Side-chain swaps in a minibinder against a DUF306 domain-containing protein

The target was a DUF306 domain-containing protein from a Gammaproteobacteria bacterium.

Target sequence: MIRYFCFSLLLFFCLNINASSLSNKSIICSTNKFTVKGGFVFTSDNTLDRYNILLNLDTGKQYIKKSSHCYTLINNEYAITEKSIDKGCGKPNSYIDSNSLEYMMLFDEYMLSANCSLFDGDLIEAINNSLIK

Starting binder sequence: MTPEDRERLIRALEALEELAKEAFAGSISLEEVRERLAEIRAVVEELDPDLLDNIDAFFEVKP

A model of the two together, with the target as the first chain:
Amino acid sequence: MIRYFCFSLLLFFCLNINASSLSNKSIICSTNKFTVKGGFVFTSDNTLDRYNILLNLDTGKQYIKKSSHCYTLINNEYAITEKSIDKGCGKPNSYIDSNSLEYMMLFDEYMLSANCSLFDGDLIEAINNSLIK
Amino acid sequence: MTPEDRERLIRALEALEELAKEAFAGSISLEEVRERLAEIRAVVEELDPDLLDNIDAFFEVKP
């Protein structure tokens, strides 16, 4: 009886883990090395929108750019493809830890990292408010 | 790729991060940003052109 109860709890727990994706949620991110902010909106179970601040090299204006990418939850990490969806997604080159929400882009010994947190609100507005000043 | 080319690529990515820091802080001119970015893009395009999308995460690229 106790073993059946533990087995049933493990089954529900495993199902809940698989269903606990960030789908339809947003995270806001900032790097430790400089103050530029960004974020992700998980638009489905396998797609997300990445929001970055870009600098226009003709005007000097900062603005937000969206790019859509594929992702997969592998080994408790959201593995995000290097290429955008319209370029065929391709191999992953960056990862978000599903527990800590630490973002890491890796190339050999080089690493860019950021700390992210769940964001409830208008992500674009929040990132815009971090621009200038 | 050779170990030398891998080191060149890592140095280019480190230079990109520093360039972005200075550019977004407004501590260098746009002309200097364009010159340094062109050098970084040339190395990345030669060695791993798939990483050009990562450069575009910081700077607008015009056709």

All structures and effects on binding were computed with a model, not measured.

The first mutant carried Phe58Arg, in a binder loop where Phe58 lay against target Phe34 and made a backbone hydrogen bond with target Leu55. Modeling suggested that the binder lost affinity upon this swap, and the starting design remained the running best. The mutant could not be placed reliably on the target, perhaps because a charged side chain suited this nonpolar site poorly.

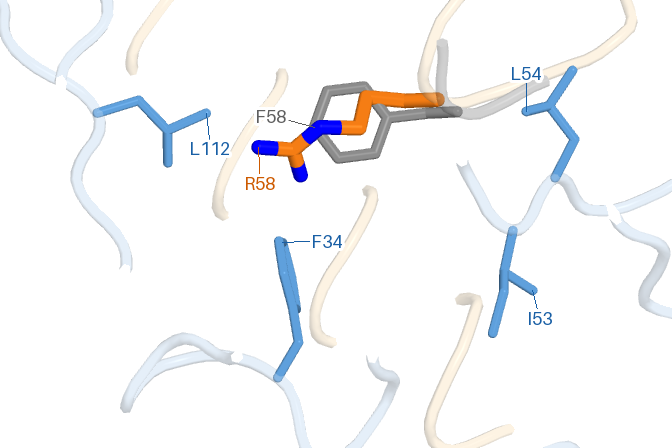
Phe58Arg, with the old side chain in gray, the new one in orange, and target Phe34, Ile53, Leu54 and Leu112 in blue. Each close-up shows one of several predicted models, with close polar atoms joined by dashes; the discussion ignores those that don't recur across predictions.

Ile10Glu in helix 1 was paired with Arg34Tyr in helix 2. Ile10 had touched target Phe107, while Arg34 had rested on target Leu57 and hydrogen-bonded to its backbone. Introducing the pair decreased predicted affinity, and no dependable binding arrangement emerged. Either a charge beside the aromatic ring or the removal of arginine's hydrogen bond could have been responsible.

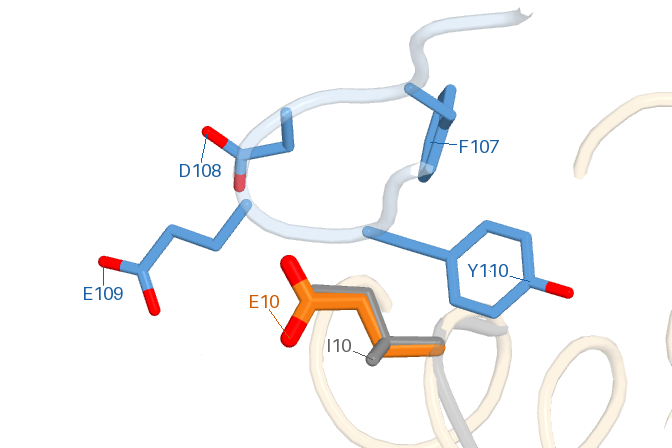
Ile10Glu, superimposed on the earlier design's pose, near target Phe107, Asp108, Glu109 and Tyr110.

Lys21Tyr and Lys62Arg replaced a helix 1 lysine lying on target Phe34 and a loop lysine that grazed target Asn56 and Asp58. When they were modeled, the stability of the complex was essentially unaffected, and neither was kept. Tyr21 met target Thr35 instead of Phe34, and Arg62 stayed peripheral, suggesting an exchange of contacts with little net benefit.

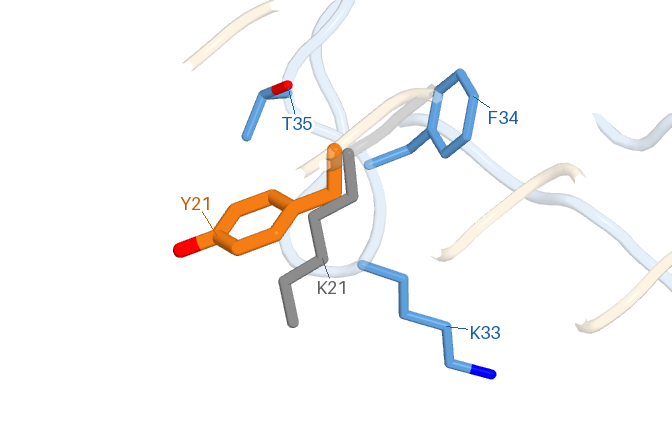
Lys21Tyr beside target Lys33, Phe34 and Thr35.

Ile10Phe and Val33Ile enlarged the binder side chains facing target Phe107 and Leu57, respectively. Given these swaps, the model expected roughly unaltered binding, and the starting design was retained. Phe10 leaned on target Tyr110, Ile33 stayed on Leu57, and binder Asp53 lost its salt bridge to target Lys87. Both sites apparently accepted extra nonpolar bulk.

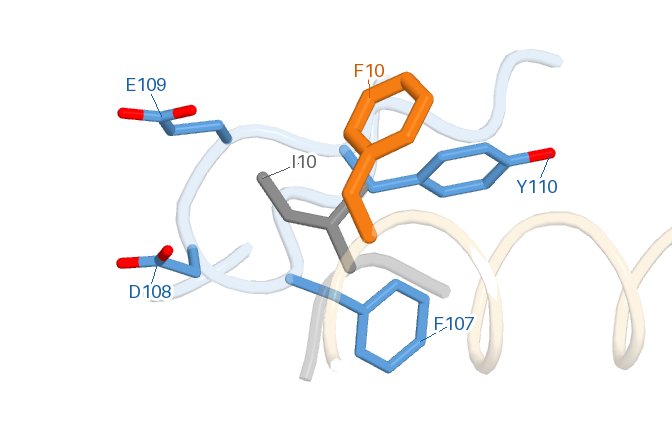
Ile10Phe with the target segment from Phe107 to Tyr110.

Asn54Gln lengthened a helix 3 residue that hydrogen-bonded to target Asn93 and contacted target Met105. With it in place, the binder about matched the running best in predicted binding, and the swap was set aside. Gln54 kept the Met105 contact without the hydrogen bond, which therefore seemed dispensable in this design.

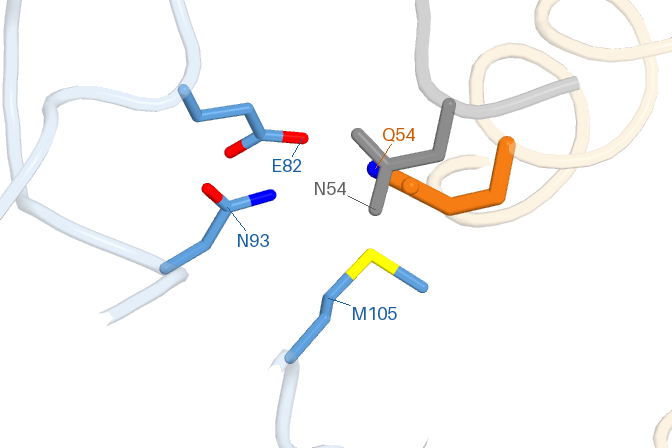
Asn54Gln among target Glu82, Asn93 and Met105.

Leu9Tyr and Leu51His changed leucines in helices 1 and 3 that both touched target Phe107. Modeling suggested that the binder gained affinity, and this mutant became the running best. Tyr9 contacted target Asp108 and Glu109 and hydrogen-bonded to the Asp108 backbone, while His51 spanned Phe107 and Asp108. Polar rings may have suited this partly aromatic, partly acidic patch, although neither swap was tested alone. Binder Arg6 lost its salt bridge to Asp108, and binder Asp48 now bonded to that residue's backbone, bringing like charges together.

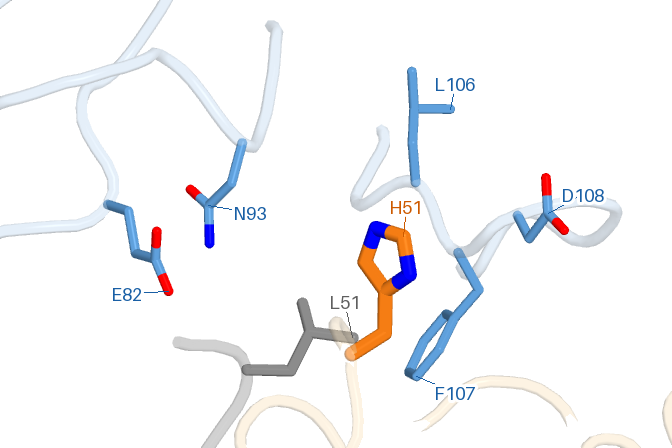
Leu51His with target Glu82, Asn93, Leu106, Phe107 and Asp108.

In helix 2, Leu30His replaced a contact with target Gly60, and Arg34Trp replaced the arginine that held target Leu57. Introducing both sharply decreased predicted affinity and left the binder without a credible docked position. A polar ring and a bulky one may have fitted poorly against this target loop, but their effects could not be separated.

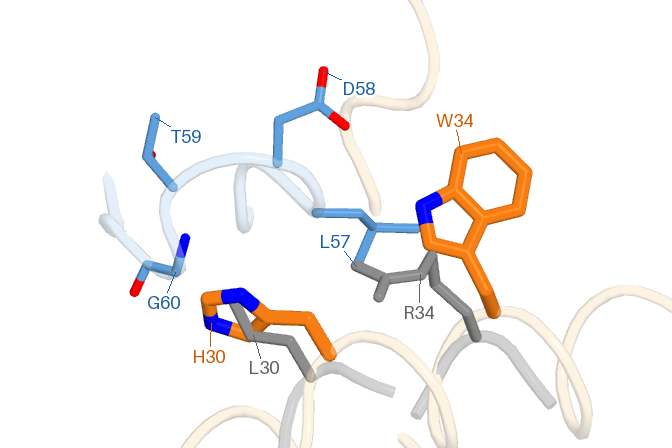
Leu30His and Arg34Trp beside target Leu57, Asp58, Thr59 and Gly60.

Leu13Ile was combined with Asn54Gln. Leu13 had sat against target Phe107 and Tyr110, and Asn54 against target Met105 and Phe107. When the pair was modeled, the complex was about as stable as before, and the running best stood. Ile13 additionally reached target Leu112, and Gln54 hydrogen-bonded to target Asn93 and the backbone of target Leu106. Binder Tyr9 lost its hydrogen bond to target Asp108, possibly offsetting these additions.

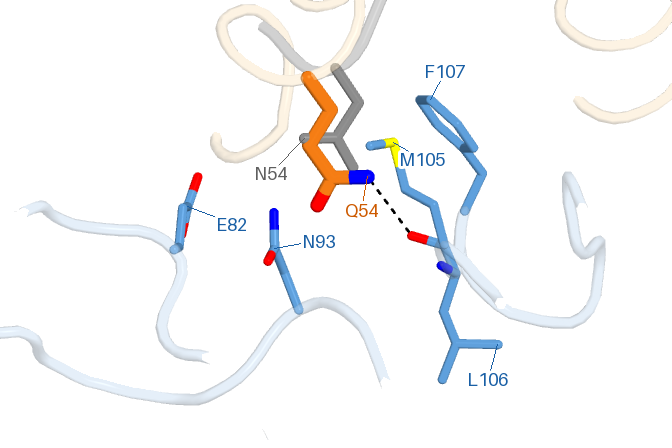
Asn54Gln near target Asn93, Met105, Leu106 and Phe107.

Asn54Gln was next paired with Asp48Arg. Asn54 still touched target Met105 and Phe107, while the loop residue Asp48 bonded to the backbone of target Asp108, close to its negative charge. Given these swaps, the model expected improved binding, and both were carried forward. Arg48 formed a salt bridge with Asp108, and Gln54 again hydrogen-bonded to target Asn93 and Leu106. Turning repulsion into attraction was a plausible cause, since earlier Gln54 mutants had brought no gain, though Arg48 was never tested alone.

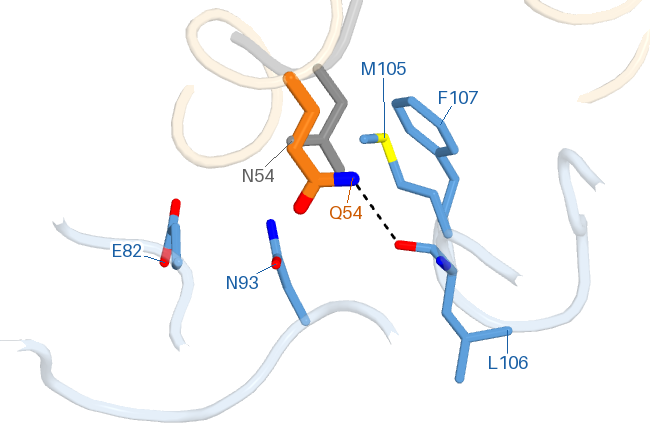
Asn54Gln with target Glu82, Asn93 and Met105 through Phe107.

Tyr9Ser shortened a residue that now only brushed target Phe107 and Asp108, and Lys21Trp enlarged one lying on target Lys33 and Phe34. With these in place, the binder was predicted to underperform the running best by a wide margin. Its position became uncertain, so no contacts explained the result; crowding by tryptophan and a gap left by tyrosine were both possible.

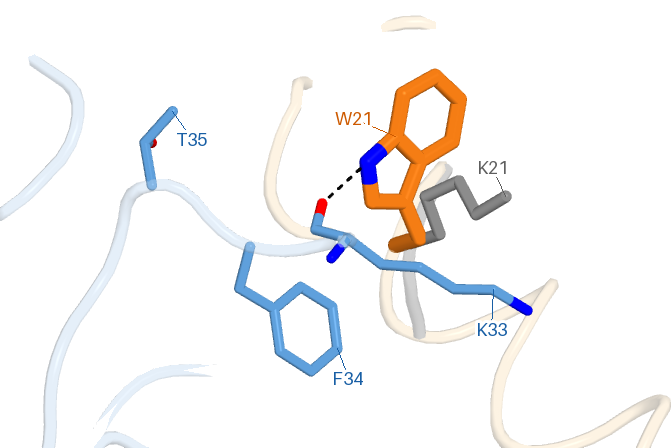
Lys21Trp facing target Lys33, Phe34 and Thr35.

Ala57Gln extended a binder loop residue that scarcely reached target Asn52 and Leu54. Modeling suggested that the binder gained affinity, and the swap joined the running best. Gln57 lay against target Met105, and neighboring binder Phe58 recovered its backbone hydrogen bond with target Leu55. The longer side chain probably filled unused space and steadied the loop along the target strand.

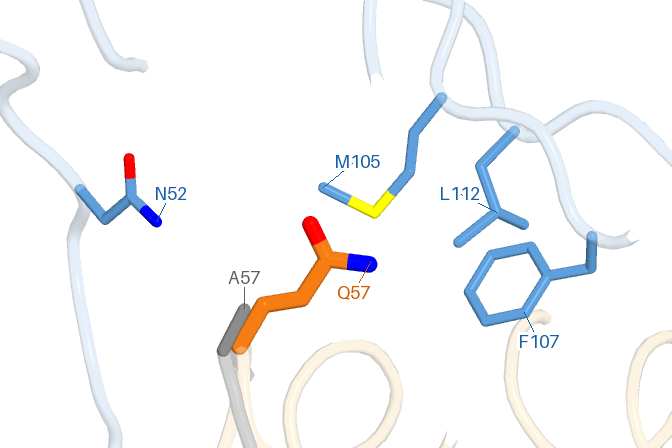
Ala57Gln amid target Asn52, Met105, Phe107 and Leu112.

Arg34Lys altered the residue that lay on target Leu57 and bonded to its backbone. Introducing it left predicted affinity nearly unchanged, and arginine was retained. Lys34 preserved both interactions and added a salt bridge to target Asp58. That bridge may have been worth little because water competes for charges at a protein surface.

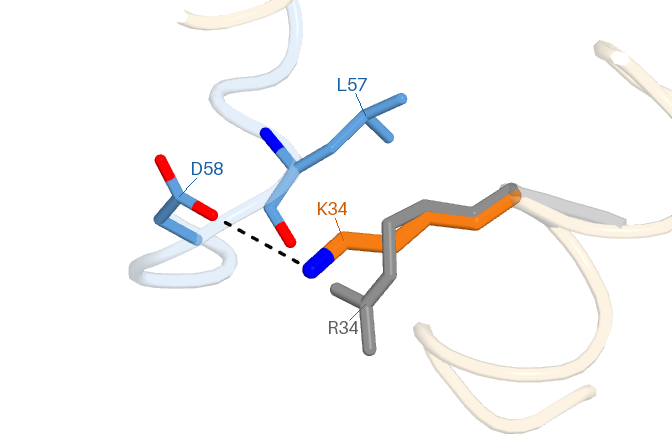
Arg34Lys next to target Leu57 and Asp58.

Tyr9Leu restored the original residue where tyrosine touched target Phe107, and Phe59Tyr added a hydroxyl to a binder loop ring resting on target Leu55 and Leu57. When these were modeled, the complex was destabilized. Leu9 only skimmed target Asp108; Tyr59 kept both leucine contacts, but binder Val33 lost touch with Leu57. Reduced packing at position 9, a hydroxyl in nonpolar surroundings, or both could have accounted for the decline.

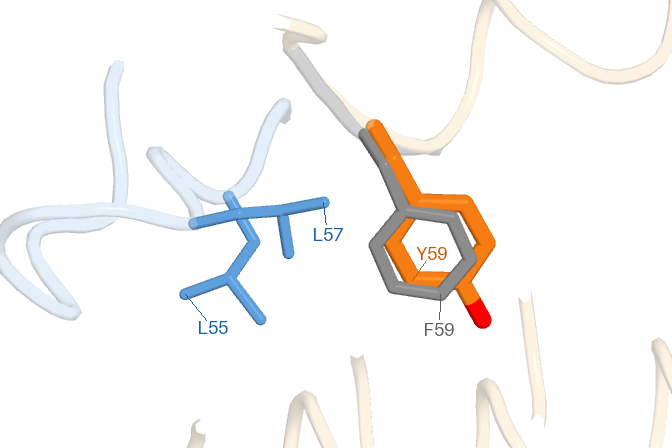
Phe59Tyr against target Leu55 and Leu57.

Leu13Trp and Phe24Tyr both fell in helix 1. Leu13 had contacted target Phe107 and Tyr110, while Phe24 had nestled among target Val36, Ile53, Leu54, Leu55 and Gln62. Given this pair, the model expected diminished binding. Trp13 also reached target Leu112, and Tyr24 traded packing against Ile53 and Leu54 for a hydrogen bond to the Ile53 backbone. Binder Gln54 bonded to target Glu82 but lost packing on Asn93 and Met105 and its bond to Leu106, suggesting that the larger residues disturbed the wider fit.

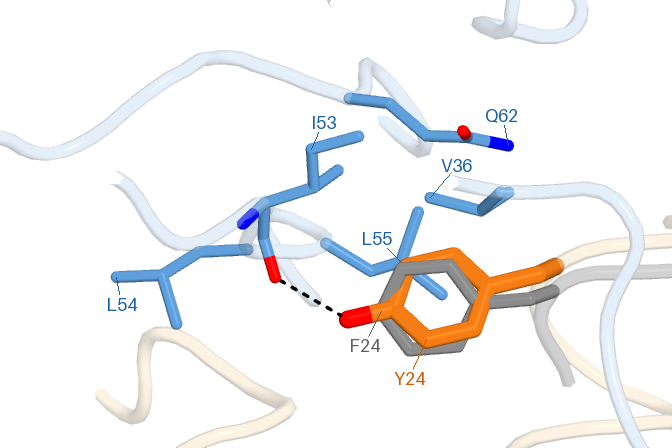
Phe24Tyr surrounded by target Val36, Ile53, Leu54, Leu55 and Gln62.

Arg6Ile and Glu17Asn removed charges from helix 1. Arg6 had formed a salt bridge with target Glu109, and Glu17 had hydrogen-bonded to target Tyr110 and touched target Leu112. With both in place, the binder fell far short of the running best in predicted binding. Ile6 hardly reached Glu109, and Asn17 lay against target Phe34 instead of its former partners. The lost polar links had probably anchored the helix, though their separate contributions were unresolved.

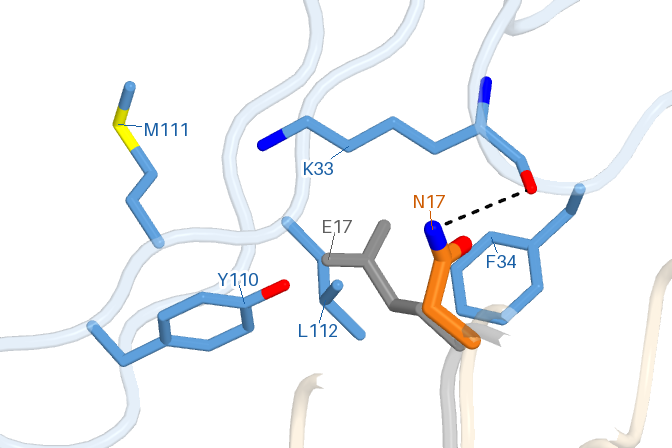
Glu17Asn with target Lys33, Phe34, Tyr110 and Leu112.

Lys21Ile and Val33Thr changed the binder residues resting on target Phe34 and Leu57, respectively. Modeling suggested that the binder gained affinity, and both swaps entered the running best. Ile21 touched target Lys33 as well as Phe34, Thr33 stayed on Leu57, and the backbone of binder Gln57 gained a hydrogen bond to target Asn52. Replacing a positive charge near Lys33 with a compact nonpolar group may have helped, but a contribution from threonine could not be excluded.

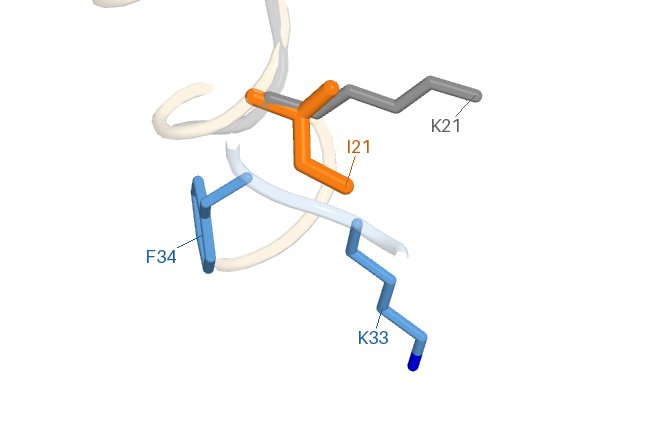
Lys21Ile alongside target Lys33 and Phe34.

Leu13Met changed the residue lying on target Phe107 and Tyr110, and Asp50Glu lengthened a helix 3 residue in marginal contact with target Glu82. Introducing them decreased predicted affinity. Met13 kept both aromatic partners, whereas Glu50 approached the like charge of target Asp108. That repulsion, or methionine's greater flexibility, may have outweighed new polar contacts, including a salt bridge from binder Arg48 to target Glu109.

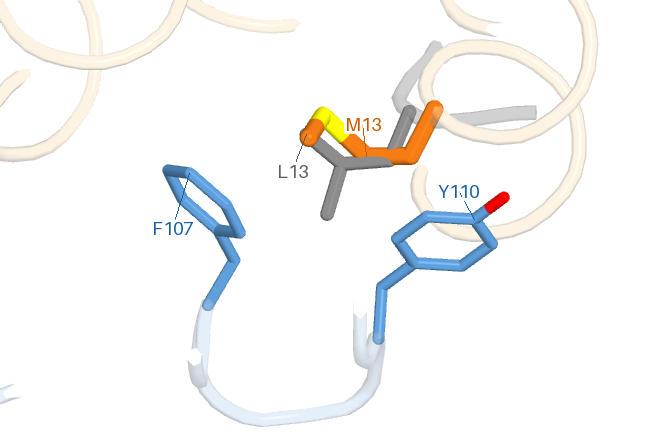
Leu13Met beside target Phe107 and Tyr110.

Arg34Lys returned together with Pro63Gln. Arg34 still held target Leu57, while the terminal Pro63 had no persistent partner. When the pair was modeled, the stability of the complex was largely unaffected, and neither swap was adopted. Lys34 stayed against Leu57 but exchanged the backbone hydrogen bond for a salt bridge with target Asp58, apparently an even trade. Gln63 remained unengaged.

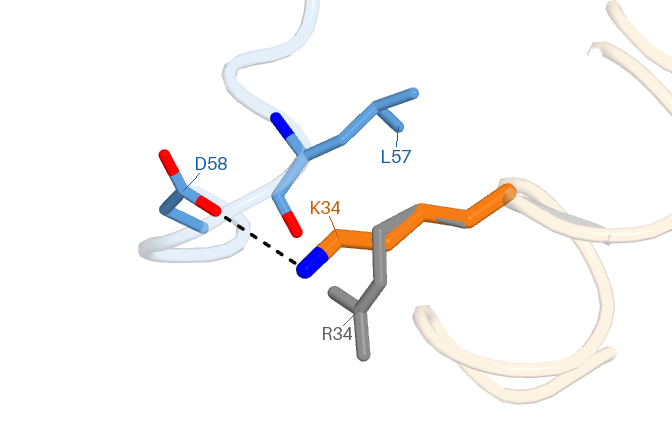
Arg34Lys with target Leu57 and Asp58.

Tyr9Phe removed the hydroxyl from a ring lightly touching target Phe107 and Asp108, and Phe59Ile replaced the ring lying across target Leu55 and Leu57. With these in place, the binder was predicted to underperform the running best. Phe9 settled on Phe107, while Ile59 kept the Leu57 contact but no longer packed against Leu55. The backbone hydrogen bond to Leu55 passed from binder Phe58 to Ile59, suggesting a less favorable alignment of the loop, although the missing hydroxyl might also have mattered.

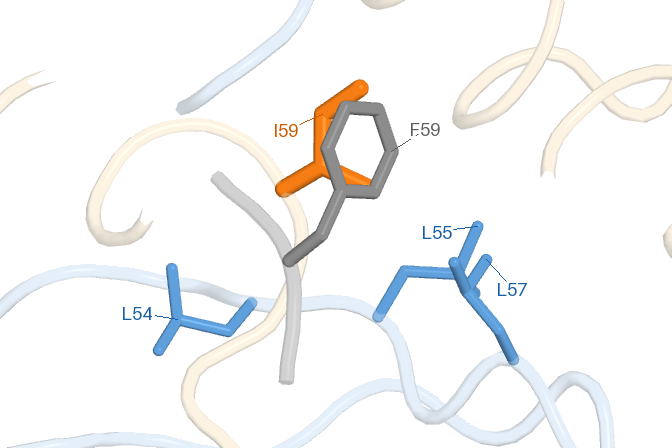
Phe59Ile near target Leu54, Leu55 and Leu57.

The best design overall was the one produced by Lys21Ile and Val33Thr, which also carried Leu9Tyr, Asp48Arg, Leu51His, Asn54Gln and Ala57Gln. It was predicted to bind far better than the starting design, and its interface was modeled with confidence.

Final binder sequence: MTPEDRERYIRALEALEELAIEAFAGSISLEETRERLAEIRAVVEELRPDHLDQIDQFFEVKP

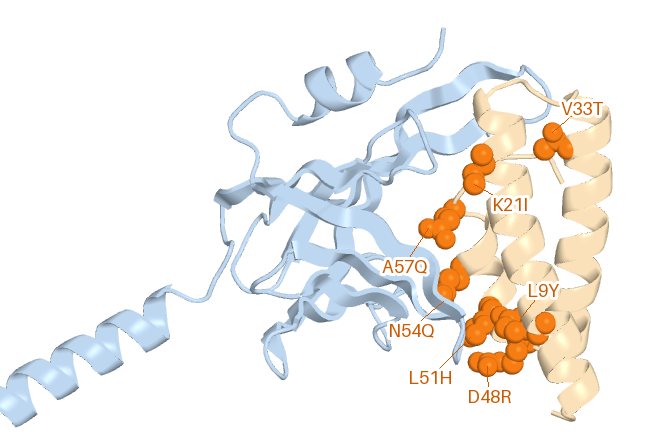
The final complex, with the target in pale blue, the binder in pale orange, and side chains that differ from the start as orange spheres.

Taken together, the predictions favored a binder that covered the target's nonpolar patches and paired with its backbone. Binder Phe24, Phe58 and Phe59 covered the surface around target Phe34, Leu55 and Leu57, flanked by compact side chains at Ile21, Leu30 and Thr33. The backbone of binder residues 57 to 60 hydrogen-bonded along target Asn52 to Leu57, and binder Leu13 lay on target Phe107 and Tyr110. Near target Asp108 and Glu109, the favored design had arginines at positions 6 and 48 and polar rings at 9 and 51. It also had glutamines at 54 and 57 reaching target Met105, glutamate at 17 linking target Lys33 and Tyr110, and a long basic residue at 34 beside Leu57, where lysine served about as well as arginine.

The predictions disfavored replacing the three interface phenylalanines, placing acidic side chains near target Phe107 and Asp108, putting aromatic rings at binder position 34, and removing the charges at 6 and 17 together. Mutants with tryptophan at 13 or 21 also fared worse in the model. Most of these preferences were inferred from paired swaps; only the predicted cost of Phe58Arg and benefit of Ala57Gln could be assigned to a single change.